# Reshaping a minibinder against a PaaI family thioesterase

A histidine sits in a loop of this PaaI family thioesterase, near a helix bearing a tyrosine and a strand where charged and nonpolar side chains mingle. Together they form the site for a 63-residue minibinder. All the structures here are modelled, and every verdict on binding is a prediction drawn from them, with nothing measured.

Target sequence: MSEALQERYAPESICFGCGPANPEGLRLRSFPAADDGHEVVAEWTPGPNHRSFPGMLNGGIIGTLLDCQCNWCAAHYFMRTRGLDHPPVTVTAEYTVRLRKPTPSDGPLQLRARIAEAGERKVVVEAELLSGGECTATCSGTFVAIKEGHLAHGTR

Starting binder: DDDGVAETDNGLEARVFLLDKDGEQKHYKYYRNPKDPVRAFLNYVKKHKDDKRIVRAILKVEK

Computed backbone of the complex, before any changes:
């Protein structure tokens, strides 16, 4: 499977973090990592405009990537567990990013997210950012599925 | 109170699924390296005892 969740389900999204249709965005591409819908993975490589200090990835960029990764993990989870053809819209209620160590800006990074806990409309997602196999940042957040009739708040 | 959820170096992953009569997953919890996965499972089931839609609880423990 070479098509990302964002490309399949939100091809017109202009989200800064993951919108396929945003030429100025980061265009994160997330893929299911398990058939049960509980985990997603991504690989993303920094560009020159994403640095904070020489050789280091900006912490705000890290936060953006982890927020989008978690949201797509949540949306995919709800789609799979509810037997839907399309993920529902999810919104971030809260998320916490912990910057564990500097993230190099000169090579590919891996993101992983998994469902930590879920209820009917609310899910806790945990994620990691990895550089060279080492975790440099983590995220934990709460994400909420909203009813489709409220799509006037936009899509991701 | 760790209720069996404190992480240890045991290499286990535990997942708890609470399902309704149609097999739909209503609640879910993941535990990384839980000290006592059976106790964690029972406490999670108890946490949701008032949700009358739940008719089945499943614990999966893997290495």
């Amino acid at each position: 499977m070479s098509e990302a969740l964002q490309e399949r389900y939100a091809p017109e999204s202009i989200c800064f973090g993951c919108g396929p249709a945003n030429p100025e965005g980061l265009r994160l591409r997330s893929f299911p990592a398990a058939d049960d819908g509980h985990e997603v993975v991504a690989e993303w490589t920094p560009g020159p405009n994403h640095r904070s200090f020489p050789g280091m990835l900006n912490g705000g960029i890290i936060g953006t990537l982890l927020d989008c990764q978690c949201n797509w993990c949540a949306a995919h989870y709800f789609m799979r567990t509810r037997g839907l053809d399309h993920p529902p819209v999810t919104v971030t209620a809260e998320y916490t990013v912990r910057l564990r160590k500097p993230t190099p800006s000169d090579g590919p990074l891996q993101l992983r997210a998994r469902i930590a806990e879920a209820g009917e409309r609310k899910v806790v997602v945990e994620a990691e950012l990895l550089s060279g196999g080492e975790c440099t940042a983590t995220c934990s957040g709460t994400f909420v599925a909203i009813k489709e009739g409220h799509l006037a708040h936009g899509t991701r | 109170d760790d209720d069996g959820v404190a992480e240890t170096d045991n290499g286990l992953e535990a997942r708890v699924f609470l399902l309704d009569k149609d097999g739909e997953q209503k609640h879910y919890k993941y535990y990384r390296n839980p000290k006592d996965p059976v106790r964690a499972f029972l406490n999670y089931v108890k946490k949701h005892k008032d949700d009358k839609r739940i008719v089945r609880a499943i614990l999966k423990v893997e290495k």

The binder's second strand pairs with the target's strand through backbone hydrogen bonds, from Y28 to target A118 and from Y30 to target A116. Each mutant is made from the best design so far, the incumbent, and its mutations carry forward only if it ranks higher. Residues belong to the binder unless marked as the target's.

## R32→E and K47→Q

Q: Is the mutant with R32→E and K47→Q predicted to bind more tightly than the incumbent?

A: No, predicted binding is essentially unchanged. On the second strand, E32 turns a like-charge encounter with target R114 into a salt bridge, but E13 and Y30 lose their polar links to that arginine. In the helix, Q47 gives up the salt bridge to target E117. Gains and losses may cancel.

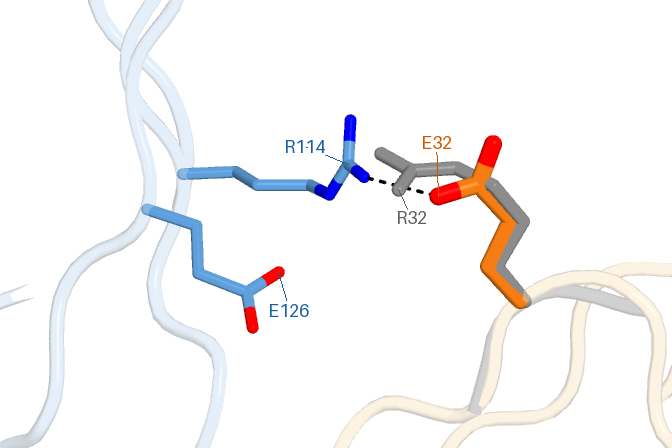
R32→E beside target R114 and E126, with the old side chain gray, the new one orange and target residues blue. Each close-up shows one of several predicted models, with close polar atoms joined by dashes; the description keeps to bonds found in a majority of the models.

## Y28→L

Q: Would the binder bind better or worse after Y28→L?

A: Worse, by prediction. Y28 rests against target H38 and I115. The leucine mutant cannot be placed reliably, so there are no new contacts to explain the decline.

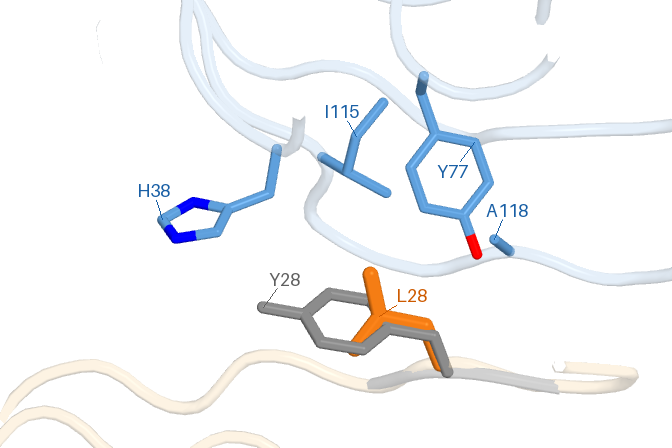
Y28→L with target H38, Y77, I115 and A118.

## F17→Y and Y28→H

Q: How should the mutant with F17→Y and Y28→H rank against the incumbent?

A: Below it in predicted binding. On the first strand, F17 only grazes target H38, whereas Y17 hydrogen-bonds to target D36. H28 keeps the backbone pairing but no longer leans on target H38. R15 gains hydrogen bonds, while E13, Q25 and Y30 lose polar contacts. Neither mutation can be blamed alone.

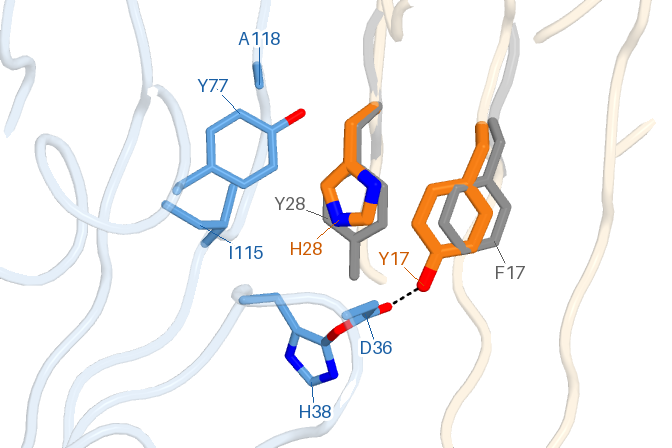
Y28→H and F17→Y near target D36, H38 and I115.

## Q25→I and Y28→R

Q: Does combining Q25→I with Y28→R improve binding?

A: No, a large regression is predicted. Q25, in a loop, hydrogen-bonds to target H38 and Y77, which an isoleucine side chain cannot do. With two mutations and no dependable model of the complex, the cause stays uncertain.

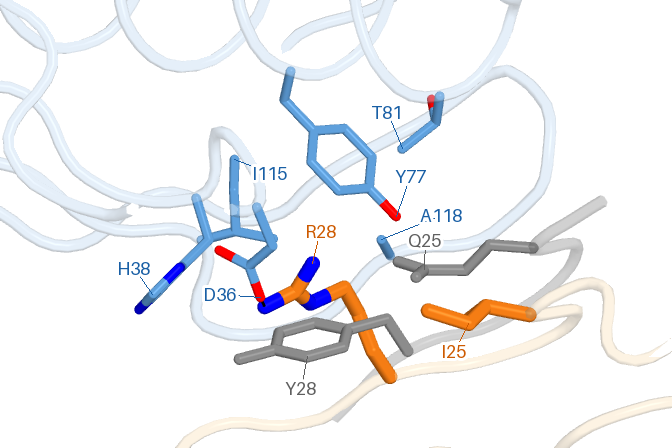
Y28→R and Q25→I near target H38, Y77, T81 and I115.

## R32→K

Q: Does R32→K give tighter binding than the incumbent?

A: No, computed binding hardly moves. Lysine avoids the like charge of target R114 and just brushes target E128. Relieving that repulsion appears to be worth little.

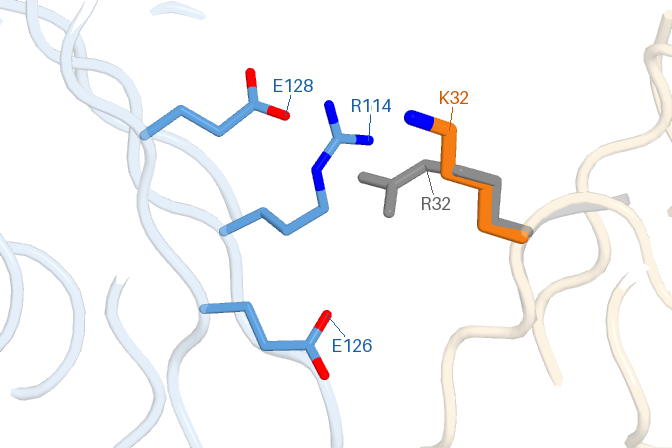
R32→K with target R114, E126 and E128.

## Y44→K

Q: Would binding be better or worse after Y44→K?

A: Neither; it is expected to be similar. In the helix, Y44 skims target E117 and A118, while K44 forms a salt bridge with that glutamate. K29 and K47 already pair with it, so another lysine may be redundant.

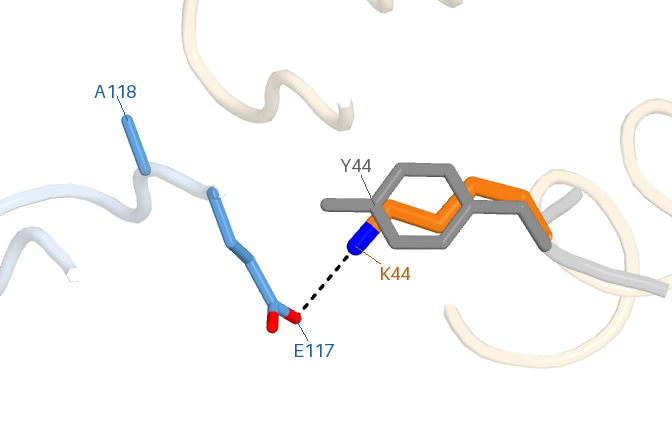
Y44→K beside target E117 and A118.

## Y30→W

Q: Where does the Y30→W mutant rank against the incumbent?

A: Above it in predicted binding, so it becomes the new incumbent. Tryptophan drops tyrosine's hydrogen bond to target R114, but keeps the backbone pairing, still lies against target R114 and A116, and reaches target E126. Q25 also settles against target T81, and Y28 against target A116. The benefit may come from a snugger overall fit as much as from the larger ring.

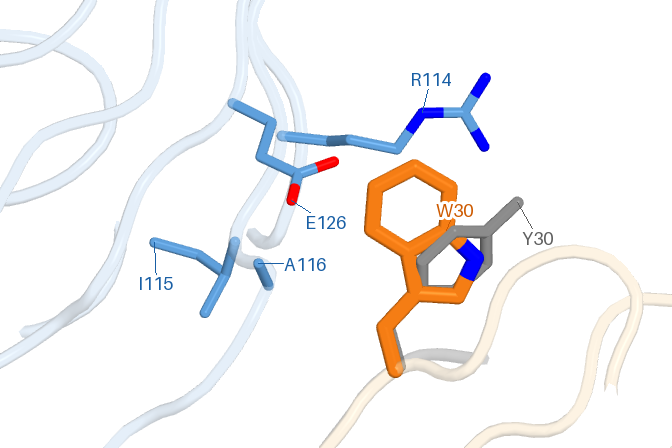
Y30→W with target R114, I115, A116 and E126.

## Q25→Y

Q: Is Q25→Y an improvement in binding?

A: No, it is a steep predicted regression. Tyrosine presses against target H38, Y77 and T81 but makes neither of glutamine's hydrogen bonds. Elsewhere, R32 loses a salt bridge to target E126. Packing seems a poor substitute for polar bonding at position 25.

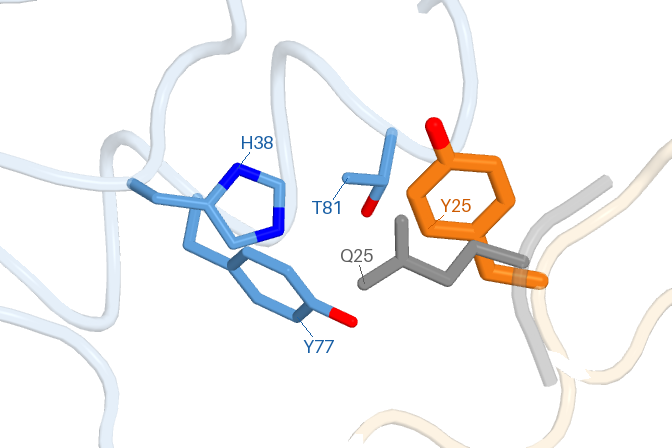
Q25→Y among target H38, Y77 and T81.

## H27→Y

Q: Does the H27→Y mutant bind more tightly than the incumbent?

A: Yes, it is predicted to, and Y27 joins W30 in the incumbent. On the second strand, histidine scarcely reaches target A118 and G119, whereas tyrosine lies against the glycine. Glycine has no side chain, so its exposed backbone may offer a flat seat for the ring.

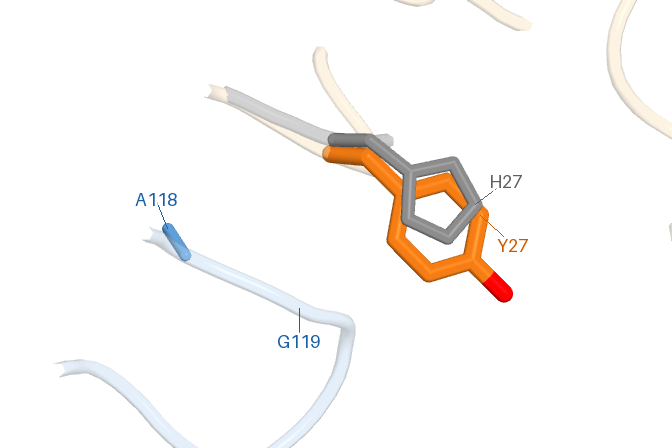
H27→Y beside target A118 and G119.

## Q25→E and W30→A

Q: Would the binder fare better or worse with Q25→E and W30→A?

A: Better in predicted binding, and both mutations carry forward. E25 keeps the hydrogen bonds to target H38 and Y77 and adds packing against that tyrosine. A30 sheds tryptophan's packing on target R114 and A116 but retains the backbone bond. On the first strand, R15 and F17 now engage target H38.

A charged carboxylate may accept stronger hydrogen bonds than an amide, or the small alanine may let the binder settle differently. Because the mutations arrive together, neither gets the credit.

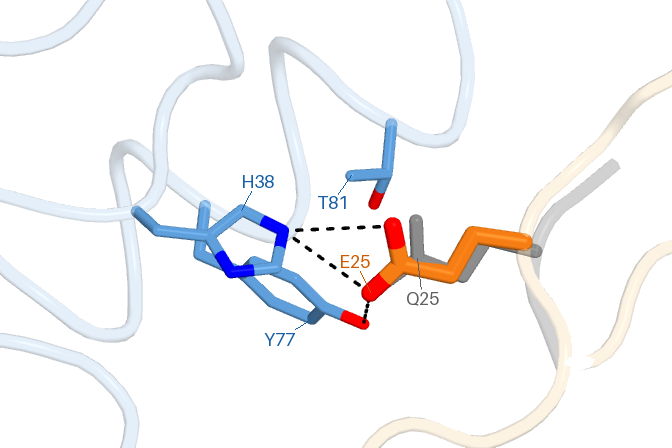
Q25→E among target H38, Y77 and T81.

## R32→K, revisited

Q: How does R32→K rank against the present incumbent?

A: Level with it in predicted binding. Here either side chain forms a salt bridge with target E126 while sitting near the like charge of target R114. The two positive residues look interchangeable, and R32 stays.

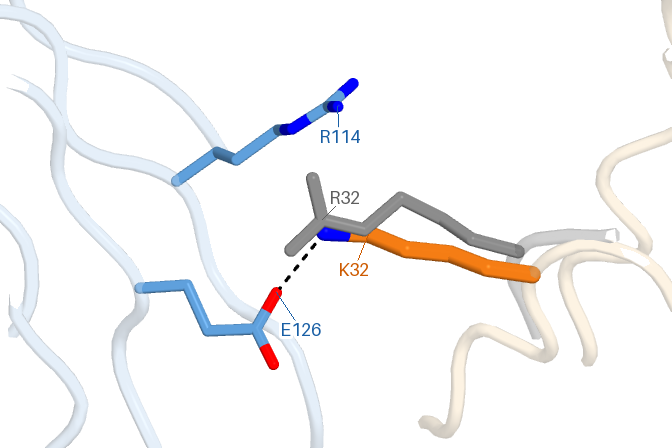
R32→K beside target R114 and E126.

## Y28→R

Q: Does Y28→R on its own improve binding?

A: No, predicted binding falls sharply. Arginine keeps the backbone bond and the packing on target H38 and I115, and even adds a salt bridge to target D36. However, it loses touch with target A116, and E25 loses its hydrogen bond to target H38. The new salt bridge may come at the cost of a more useful neighbouring bond.

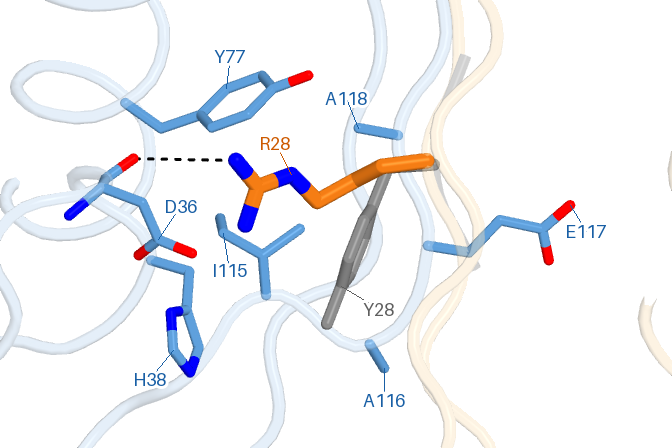
Y28→R near target D36, H38, Y77 and I115.

## E25→M

Q: Does E25→M tighten the binder's hold on the target?

A: No; modelled binding is far weaker. Methionine touches target Y77 but makes neither of glutamate's hydrogen bonds, and R15 and F17 let go of target H38. A new salt bridge from K26 to target E120 apparently cannot compensate.

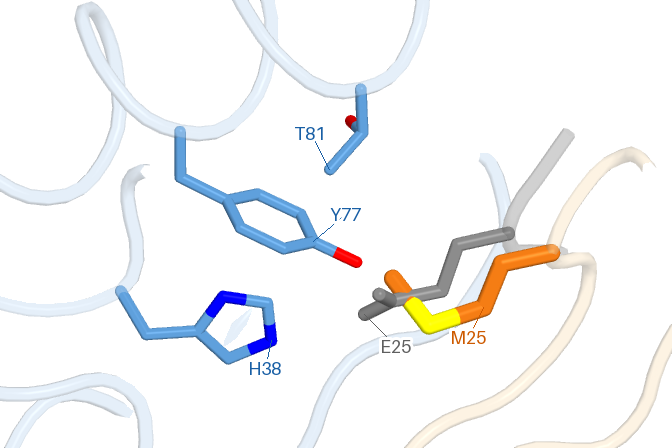
E25→M with target H38, Y77 and T81.

## E25→I and N43→D

Q: Would binding be better or worse after E25→I and N43→D?

A: Far worse, by prediction. Isoleucine retains only the packing against target T81, and F17 slips off target H38. Position 43, in the helix, has no lasting target contact before or after. That points toward the lost hydrogen bonds at position 25, though this mutant cannot separate the two mutations.

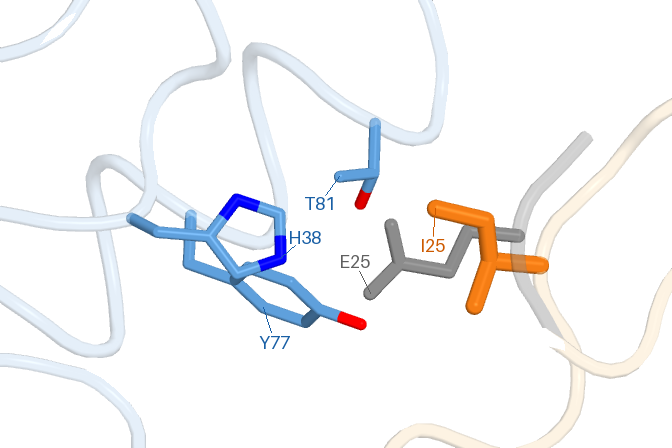
E25→I among target H38, Y77 and T81.

## Y28→M

Q: Where should Y28→M rank relative to the incumbent?

A: Below it in computed binding. Methionine keeps tyrosine's backbone bond and its packing partners, target H38, I115 and A116, so the local contacts do not explain the drop. K29 and K47 both lose their salt bridges to target E117, suggesting that a flexible chain positions the binder less well than tyrosine does.

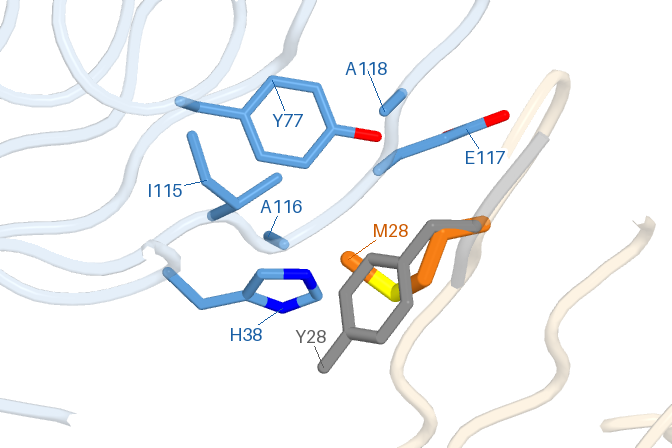
Y28→M near target H38, I115, A116 and E117.

## Y28→W

Q: Does Y28→W represent an improvement in binding?

A: No, a major regression is predicted. Tryptophan leaves target A116, adds packing on target Y77 and A118, and hydrogen-bonds to that tyrosine. Meanwhile E25 loses both its hydrogen bonds, and F17 its contact with target H38. The bigger ring seems to gain contacts by crowding out its neighbours.

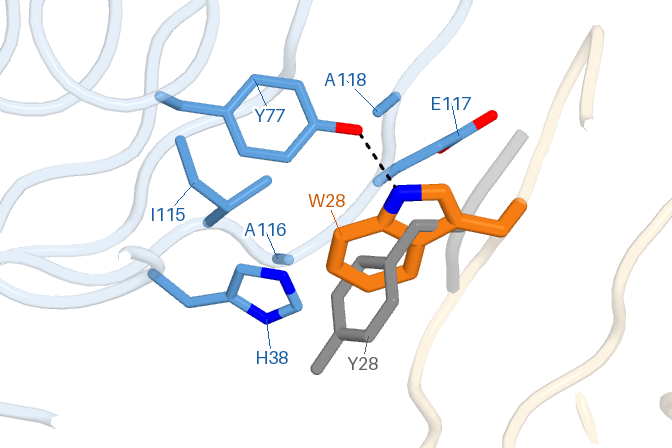
Y28→W with target H38, Y77, I115 and A118.

## E25→V and Y28→W

Q: Does the mutant with E25→V and Y28→W bind more tightly than the incumbent?

A: No; it is expected to bind much more weakly. W28 again hydrogen-bonds to target Y77, while the short, nonpolar V25 makes no stable contact. The salt bridges from E13 to target R114 and from R15 to target D36 also vanish. A smaller neighbour does not rescue the tryptophan.

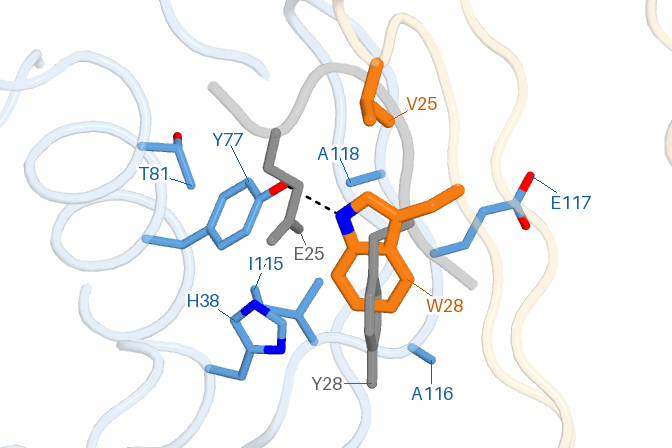
Y28→W and E25→V near target H38, Y77, T81 and I115.

## R15→Y and Y44→N

Q: Would the binder do better or worse with R15→Y and Y44→N?

A: Worse in predicted binding. R15 forms a salt bridge with target D36 and a hydrogen bond with target H38, whereas Y44 makes only glancing contact. Neither replacement holds on to the target, and F17, Y27 and Y28 each lose a packing partner, although Y27 finds target E117. Losing the arginine is the likelier cause, but it is not tested alone.

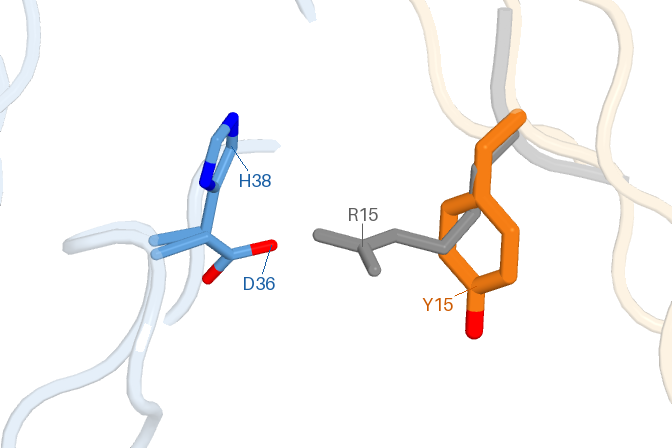
R15→Y beside target D36 and H38.

## E25→D

Q: How should the E25→D mutant rank against the incumbent?

A: Far below it in predicted binding. Aspartate has the same charge but is one carbon shorter. It keeps the hydrogen bond to target Y77 and the packing on the target's helix, yet misses target H38, which also loses its hydrogen bond from R15 and its contact with F17. Charge is apparently not enough without the reach to bridge both partners.

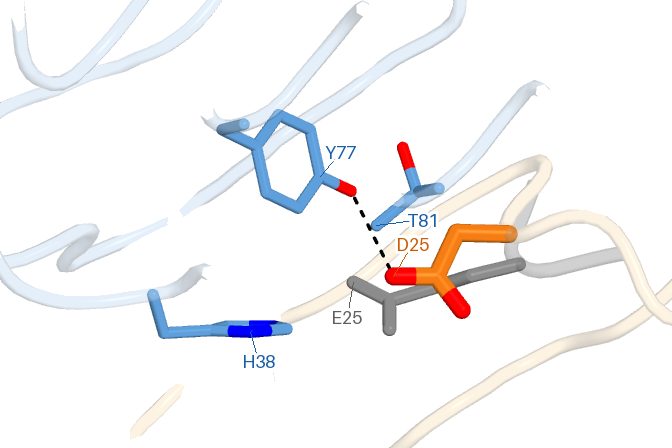
E25→D among target H38, Y77 and T81.

## The resulting binder

The best design overall is the incumbent established by Q25→E and W30→A. It differs from the start by Q25→E, H27→Y and Y30→A, and ranks far above it in predicted binding, with a confidently modelled interface.

Final binder: DDDGVAETDNGLEARVFLLDKDGEEKYYKAYRNPKDPVRAFLNYVKKHKDDKRIVRAILKVEK

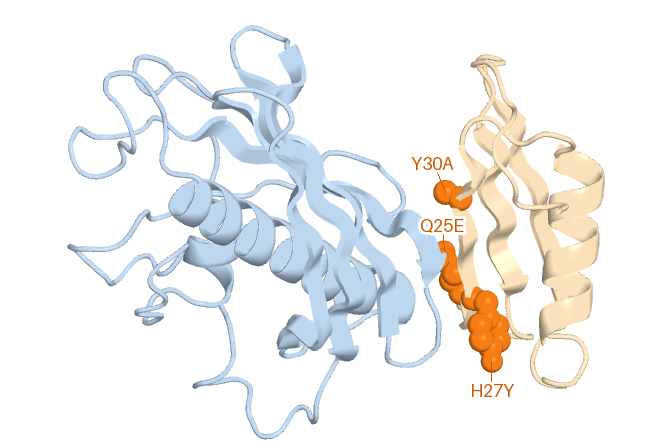
The whole final complex, with the target pale blue, the binder pale orange and the side chains that differ from the start as orange spheres.

## What this target wants from a binder

The predictions favor a strand that pairs with the backbone of target A116 and A118, together with a cluster of side chains around target H38. Position 25 needs a polar residue long enough to hydrogen-bond to both target H38 and Y77, which here means glutamate or glutamine. Position 28 prefers tyrosine, which packs against target H38 and I115 while leaving those bonds intact. R15 and F17 complete the cluster.

Along the strand, the predictions favor tyrosine over histidine at position 27, against target G119. Position 30 is more permissive: tryptophan beats tyrosine, yet alanine serves in the best design alongside E25, and all three keep the backbone bond. Salt bridges to target R114, E117, E120 and E126 surround this core, but adding or rearranging them at positions 32, 44 and 47 brings no predicted gain.

The choices to avoid are nonpolar, aromatic or shortened side chains at position 25, and replacements for Y28, especially arginine and tryptophan. Extra contacts are a poor bargain in these models when they cost the hydrogen bond from position 25 to target H38.